# Substitutions in a minibinder against a KSB3 acyl carrier protein

The starting design is a 74-residue minibinder that lays two helices against an acyl carrier protein from a candidate division KSB3 bacterium. All structures and binding effects reported here come from prediction, not measurement.

Target sequence: MCCSRHREHAKASEAHETFSREGGGRSVADAALKTQLKEIISKATGGAIAADQIGDDVSLMDLGVDSMAALEVVMELESQFGVSITDMEAGKEAFSSINSLAAFVETNKA

Starting binder sequence: SNKGKTKKEKIKEILKEVKPELKEKHDETKAELEKLKEENGDGITESTIRETVFEPVFAEFSKFVKRIRRKIDN

Modelled complex:
């Protein structure tokens, strides 16, 4: 005899974002943008993190990008891509990884 | 440059001006984090670090960005 609850449903947020593996055919422009972003981040940290050490899916906070480095990156994004800092929430999400930052830039550079 | 500074160039110059003040805020939040480490021991989570250091600095930055955008639109 089971006491099945009326609420044992897993959350719909299980709609997993296979974001880490979205399309195998990434464009060359996408790769070039990520390379630029890695260089910008490396420069913003004063070279503490080498651009080639930055993985696409690695948390930038785990790499040691602090709030001052993030601000330097924002300033450089404005300079190079014309990205306006309009929403701090979007900015914080963008600094989750290189992939997130690239998506942010693509969305806002127009 | 050309015909005065574009919106991008003006924003960059203003951000350079406010950067020292943001660094002071960053240092204050790091001091606050050190106090939290003393009170809670070594159990400080990444979430606490983000809320104690990252968020206040970005909140202060957001205030400057809003002010900067008003100046540029005028």

Target residues are labelled as such throughout; all others belong to the binder. On helix 1, I11, L15 and L22 rest against target E78, M75 and L71, respectively. K19 forms a salt bridge with target E72, and H26 hydrogen-bonds to target S67. On helix 2, F54, F58 and F61 cover a largely nonpolar surface that includes target M61, A70, L71, V74, I85 and M88. E55 pairs with target K92, while E46 lies near the like charge of target D62. This design is the first lead.

## Trial 1: K19W

K19W replaces the helix 1 lysine that pairs with target E72. With it, binding is predicted to weaken. The variant has no reliable pose, but losing the salt bridge may be a cost that nothing offsets in this background. The starting design remains the lead.

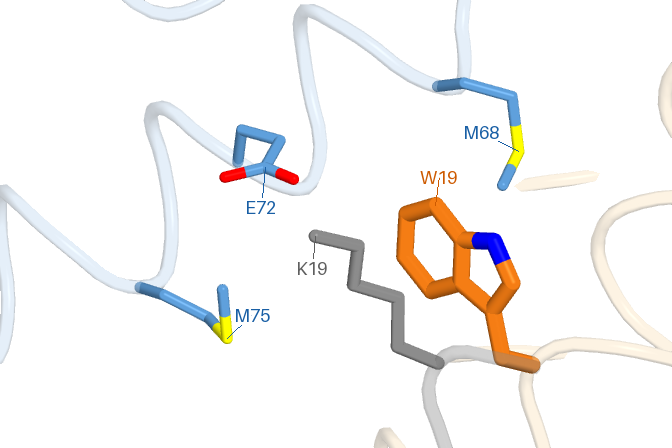
K19W near target M68, E72 and M75, with the old side chain gray, the new one orange and target residues blue. Only one of the repeated predictions is pictured each time, with dashes for its possible hydrogen bonds; only those that persist from model to model count as bonds in the text.

## Trial 2: F58M

F58, on helix 2, contacts target A70, L71 and M88. Introducing F58M lowers predicted binding, and the complex cannot be modelled with confidence. Flexible methionine may fill this nonpolar site less well than a rigid, flat ring. F58 stays.

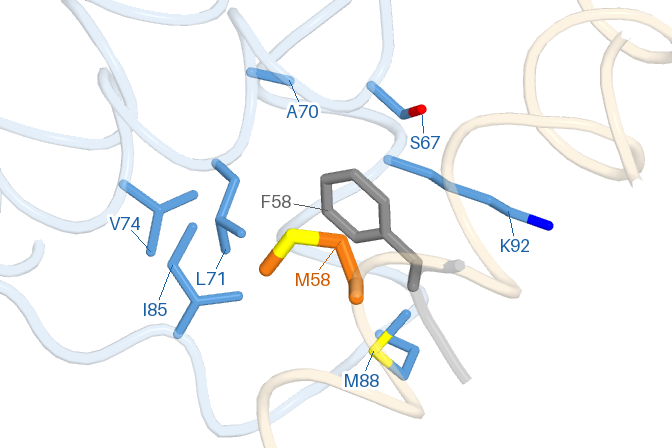
F58M amid target S67, A70, L71, V74, I85, M88 and K92.

## Trial 3: K19W and S62L

K19W again removes the salt bridge to target E72, while S62L replaces a helix 2 serine touching target M88. Predicted affinity goes up, and this variant becomes the current lead.

W19 lies against target M68 and L71, and L62 reaches target T86, D87 and M88. Elsewhere, S47 hydrogen-bonds to target D62 and R50 to the backbone of target M61. E46 is no longer close to target D62, and H26 loses its contacts with target D66 and S67. Since K19W alone fared worse, the gain appears to need S62L, by itself or in partnership. Larger hydrophobic groups on both helices may seat the binder better.

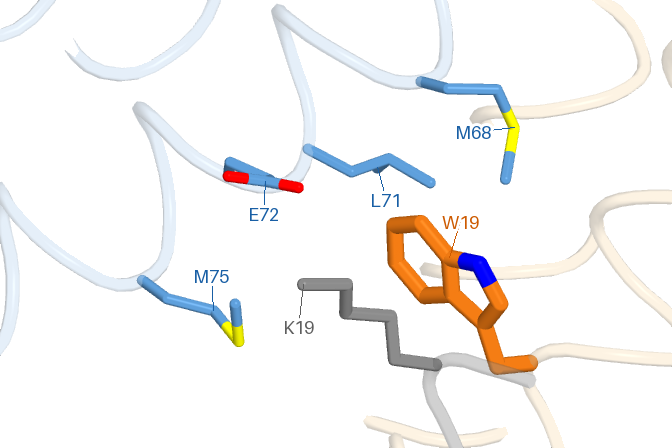
K19W beside target M68, L71, E72 and M75.

## Trial 4: K8F and K12A

On helix 1, K8 contacts target S79 and K12 grazes target M75. K8F with K12A likely disfavors complex formation strongly, and no dependable pose emerges. Removing positive charge near an acidic target helix is a possible cause. Both lysines stay.

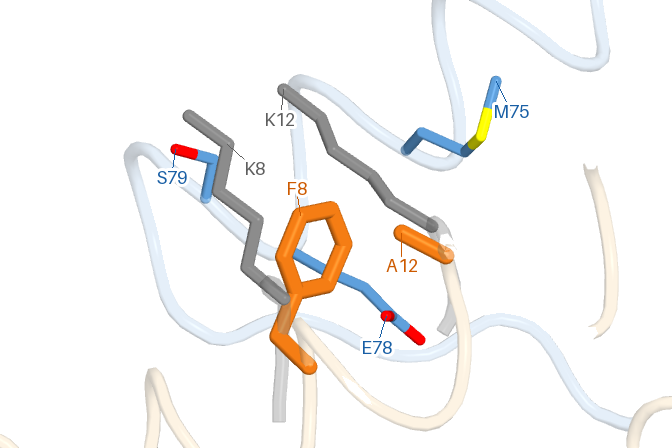
K8F and K12A near target M75, E78 and S79.

## Trial 5: K16R, H26M and V65K

H26 touches target M68, whereas K16 on helix 1 and V65 on helix 2 make no persistent contact. The predicted effect of K16R, H26M and V65K together is strongly unfavorable. The binding mode is uncertain, so contacts cannot identify the cause. None is kept.

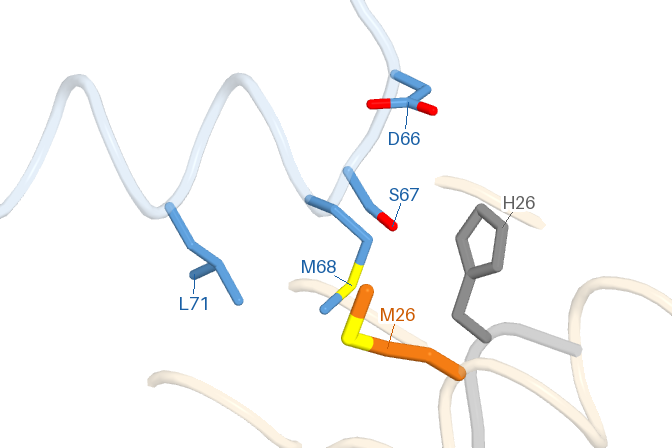
H26M, overlaid on the earlier design's pose, with target D66, S67, M68 and L71.

## Trial 6: K12R, W19L and D73N

K12 brushes target M75, W19 covers target M68 and L71, and D73 on helix 2 has no lasting contact. If K12R, W19L and D73N are introduced, binding is expected to stay about the same.

R12 lightly touches target M75 and S79, L19 contacts target M75, and N73 remains uninvolved. Leucine may preserve enough hydrophobic contact here, or another substitution may compensate. The current lead stands.

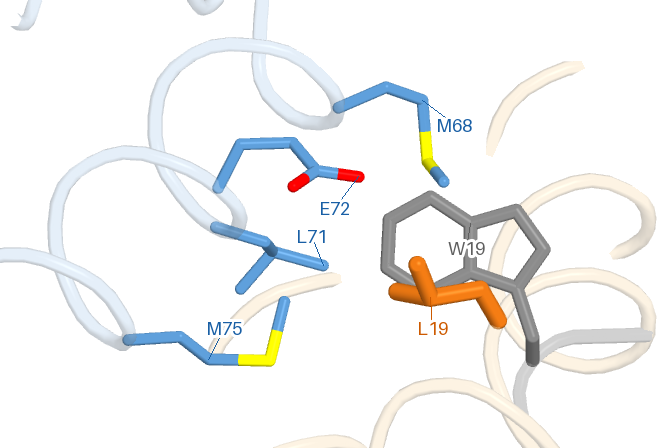
W19L beside target M68, L71, E72 and M75.

## Trial 7: W19I, R50M and K66Y

W19 rests on target M68 and L71. On helix 2, R50 hydrogen-bonds to the backbone of target M61 and touches target G64 and D66, while K66 skims target T86. Introducing W19I, R50M and K66Y lowers predicted binding and leaves the pose unresolved. Methionine cannot supply arginine's side-chain hydrogen bond, which may contribute. The set is dropped.

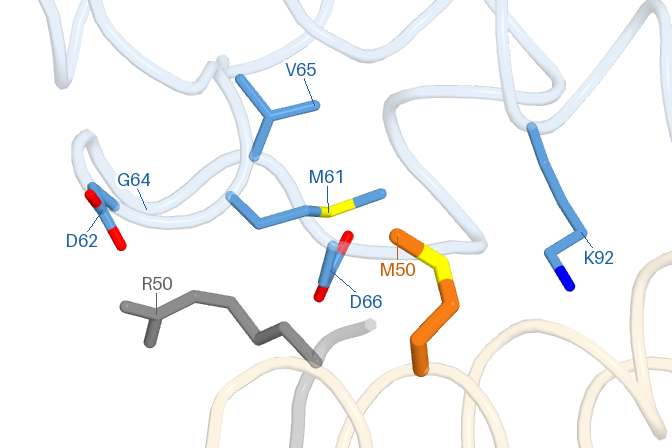
R50M, overlaid on the earlier design's pose, with target M61, D62, G64, V65, D66 and K92.

## Trial 8: E51Q, V53A and E55D

Along helix 2, E51 touches target M61 near the like-charged target D62, V53 grazes target S67, and E55 contacts target M88 and pairs with target K92. Predicted affinity for the E51Q, V53A, E55D variant goes down.

Q51 loses steady contact, A53 still grazes target S67, and the shorter D55 keeps the salt bridge but leaves target M88. The S47 and R50 hydrogen bonds disappear, although H26 bonds to target S67 and E46 to target S59. A looser hold around target M61 may outweigh the relief of charge repulsion. The current lead is retained.

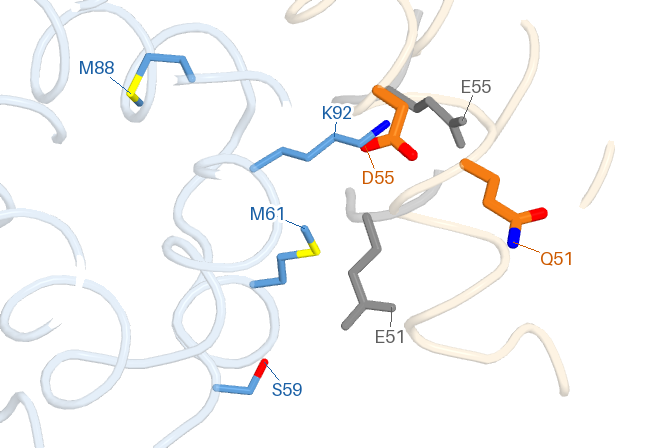
E55D and E51Q with target S59, M61, M88 and K92.

## Trial 9: R50S, E51T and F54M

R50 and E51 both contact target M61, the former also through a hydrogen bond, and F54 spans target M61, S67, A70, G91, K92 and F95. The R50S, E51T, F54M variant is predicted to associate less readily than the current lead.

S50 and T51 make no stable contact, and M54 retains only target M61 and S67. These smaller side chains probably leave the site underfilled. None is carried forward.

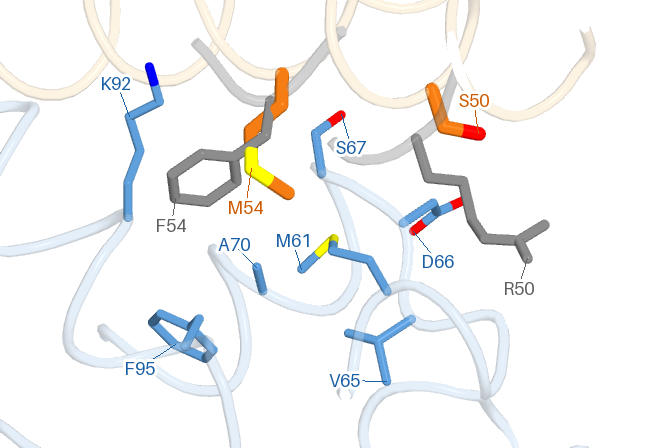
F54M and R50S with target M61, V65, D66, S67, A70, K92 and F95.

## Trial 10: K12R, E51M and V65K

K12 grazes target M75, E51 lies on target M61 near target D62, and V65 has no regular partner. Together, K12R, E51M and V65K likely favor complex formation, and the variant becomes the current lead.

R12 settles against target M75, and M51 keeps contact with target M61 without placing a negative charge near target D62. K65 forms a salt bridge with target E78, which R69 gives up. F61 gains target M75, while F54 loses target F95. A better charge match with the acidic surface is a plausible reason, though no single substitution can be credited.

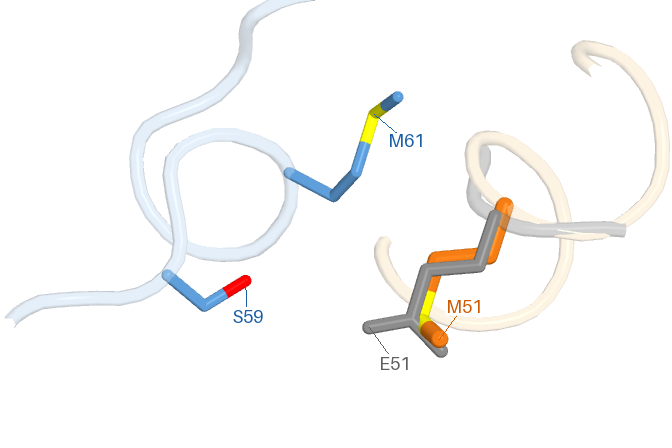
E51M beside target S59 and M61.

## Trial 11: W19L and S47E

W19 now contacts target M68, L71, E72 and M75, and S47 on helix 2 hydrogen-bonds to target D62. The computed effect of W19L with S47E is strongly unfavorable.

L19 keeps only target M75. E47 hydrogen-bonds to target S59 and touches target M61, but brings its carboxylate close to target D62. Because W19L was tolerated in trial 6, this repulsion is the likelier cause, although the backgrounds differ. Neither is kept.

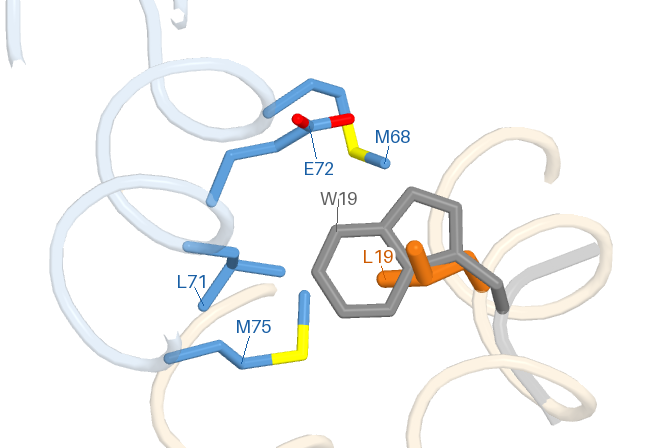
W19L against target M68, L71, E72 and M75.

## Trial 12: R12Q, L22I and E55L

R12, L22 and E55 contact target M75, L71 and M88, respectively. If R12Q, L22I and E55L are introduced, binding is predicted to weaken sharply.

Q12 disengages, I22 shifts to target M68, and L55 touches target M88 and K92 but cannot pair with the lysine's charge. W19 loses target E72 and F54 loses target K92. New contacts from K8, M51 and F54 apparently do not make up for these losses. The current lead is unchanged.

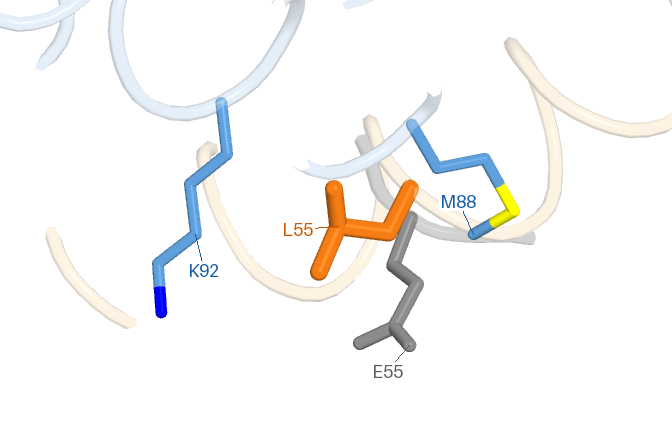
E55L beside target M88 and K92.

## Trial 13: W19E, F54Y and V57Y

W19 covers target M68, L71, E72 and M75; F54 contacts target M61, S67, A70, G91 and K92; and V57 on helix 2 touches target S67. Introducing W19E, F54Y and V57Y greatly lowers predicted binding, with no trustworthy pose. Glutamate could repel target E72, and the tyrosines could crowd the interface. The set is discarded.

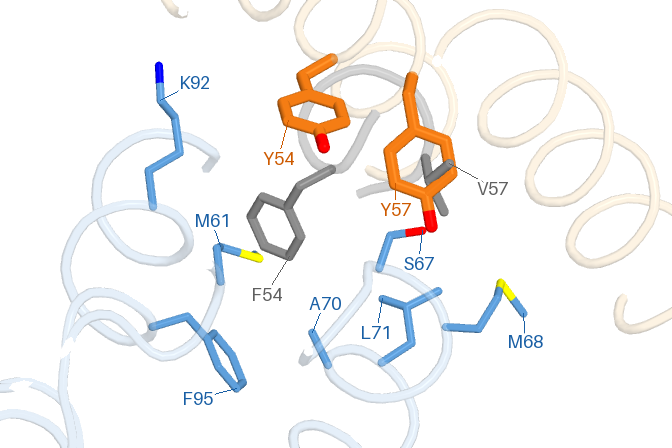
F54Y and V57Y, overlaid on the earlier design's pose, with target M61, S67, M68, A70, L71, K92 and F95.

## Trial 14: V53F and F58I

V53 only brushes target S67, while F58 sits among target L71, I85, M88 and G91. Predicted affinity for the V53F, F58I variant falls steeply, and its placement is uncertain. As with methionine in trial 2, isoleucine may be a poor stand-in for the ring, though added bulk at position 53 could also interfere. Neither is adopted.

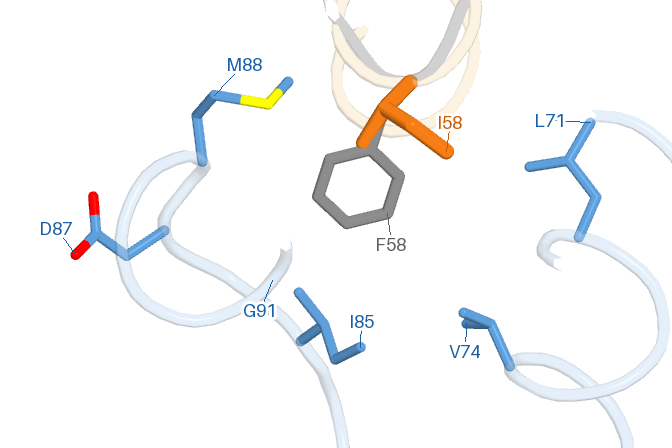
F58I amid target L71, V74, I85, D87, M88 and G91.

## Trial 15: K16R

K16, on helix 1, makes no sustained contact with the target. The K16R variant is predicted to associate more readily than the current lead, and replaces it.

R16 forms a salt bridge with target E72, the partner K19 once held, and R12 gains a hydrogen bond to the backbone of target M75. Arginine's longer reach and broad guanidinium group probably engage the carboxylate where lysine does not. The poor result in trial 5 may therefore reflect the accompanying substitutions or the earlier background.

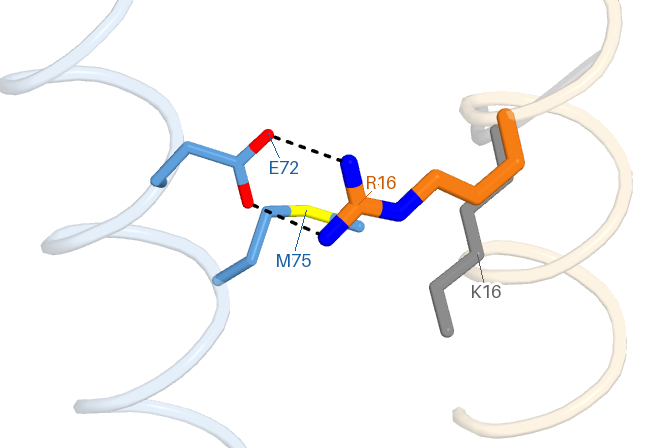
K16R near target E72 and M75.

## Trial 16: H26M, S47R and I49V

In the current lead, H26 touches target D66 and M68 and hydrogen-bonds to target S67. S47 bonds to target D62, and I49 on helix 2 has no steady partner. H26M, S47R and I49V together likely disfavor complex formation strongly. No reliable pose is available, but disturbing both polar contacts could be responsible. None is kept.

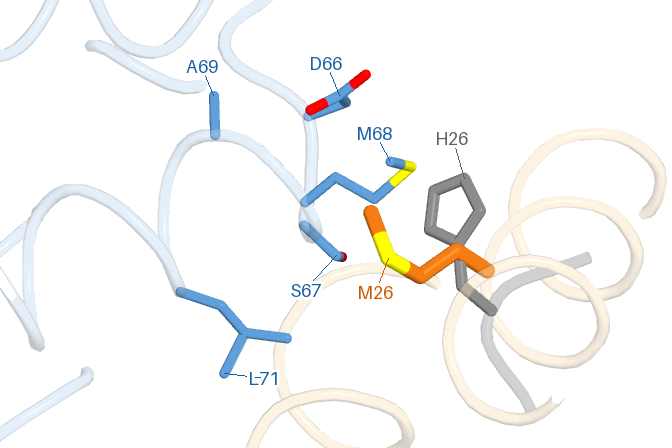
H26M near target D66, S67, M68, A69 and L71.

## Trial 17: K30E, A59G and K65R

K30 on helix 1 has no consistent contact, A59 on helix 2 grazes target M88, and K65 pairs with target E78. The predicted effect of K30E, A59G and K65R is strongly unfavorable.

E30 and G59 change no contacts, and R65 keeps the salt bridge while adding a hydrogen bond to target S84. Contacts thus do not explain the drop. Glycine may destabilize the helix, or the charge reversal may suit the acidic target poorly. The current lead holds.

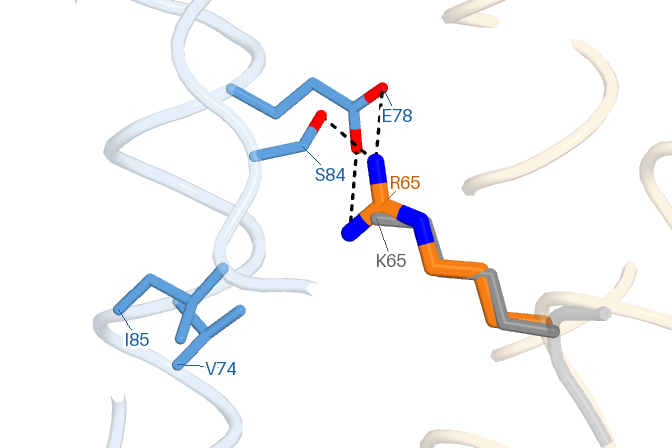
K65R with target V74, E78, S84 and I85.

## Trial 18: H26M

H26 contacts target D66 and M68 and hydrogen-bonds to target S67. If H26M is introduced alone, binding is expected to weaken.

M26 touches the same residues without the hydrogen bond, while L22 gains target M68 and F54 gains a backbone hydrogen bond with target S67. This polar edge seems to suit histidine better, which may also contribute to the results of trials 5 and 16. H26 stays.

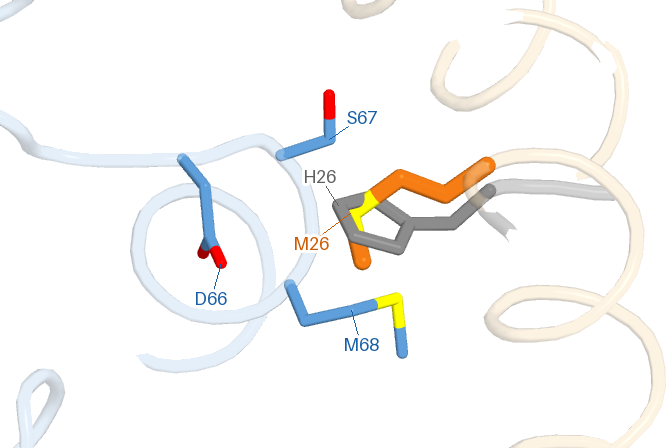
H26M against target D66, S67 and M68.

## Trial 19: K8T and F58W

K8 now skims target G82, and F58 contacts target L71, I85, M88 and G91. Introducing K8T and F58W greatly lowers predicted binding.

T8 touches target E78 and S79. W58 adds target A70, V74 and F95 but loses target M88, and L22 leaves target L71. The larger ring may displace neighboring packing, although the lost charge at position 8 could also matter. Neither is carried forward.

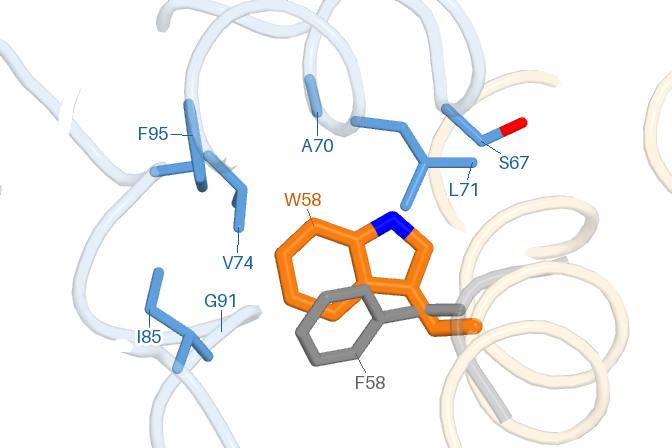
F58W amid target S67, A70, L71, V74, I85, G91 and F95.

## The final design and what the target favors

The best design is the trial 15 variant, carrying K12R, K16R, K19W, E51M, S62L and V65K. It is predicted to bind far better than the start, with a confidently modelled interface.

Final binder sequence: SNKGKTKKEKIREILREVWPELKEKHDETKAELEKLKEENGDGITESTIRMTVFEPVFAEFLKFKKRIRRKIDN

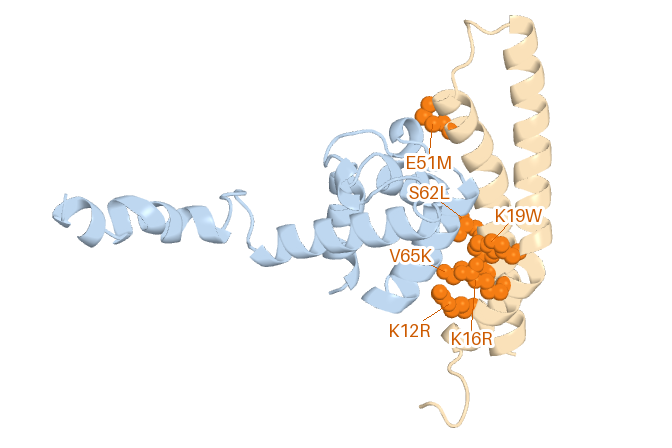
The final complex, with the target pale blue, the binder pale orange and side chains that differ from the start as orange spheres.

The predictions favor a hydrophobic center built on F54, F58 and F61, covering target M61, A70, L71, V74, M75, I85 and M88. Position 58 appears to need phenylalanine's size and shape, since every variant with another residue there fares worse. L15, W19 and L22 extend the packing along the target helix bearing M68, L71 and M75. M51 covers target M61, and L62 meets the loop at target T86 and D87. Tryptophan at position 19 is favored only alongside L62, and leucine can replace it in one background.

Around this center, the predictions favor complementary charges: R16 for target E72, K65 for target E78 and E55 for target K92. They also favor retaining hydrogen bonds from H26 to target S67, from S47 to target D62, and from R12 and R50 to the target backbone. They disfavor methionine at position 26 and, less certainly because the substitutions come in groups, acidic residues near target D62 or E72, smaller side chains at positions 50 and 54, and loss of positive charge at positions 8 and 12.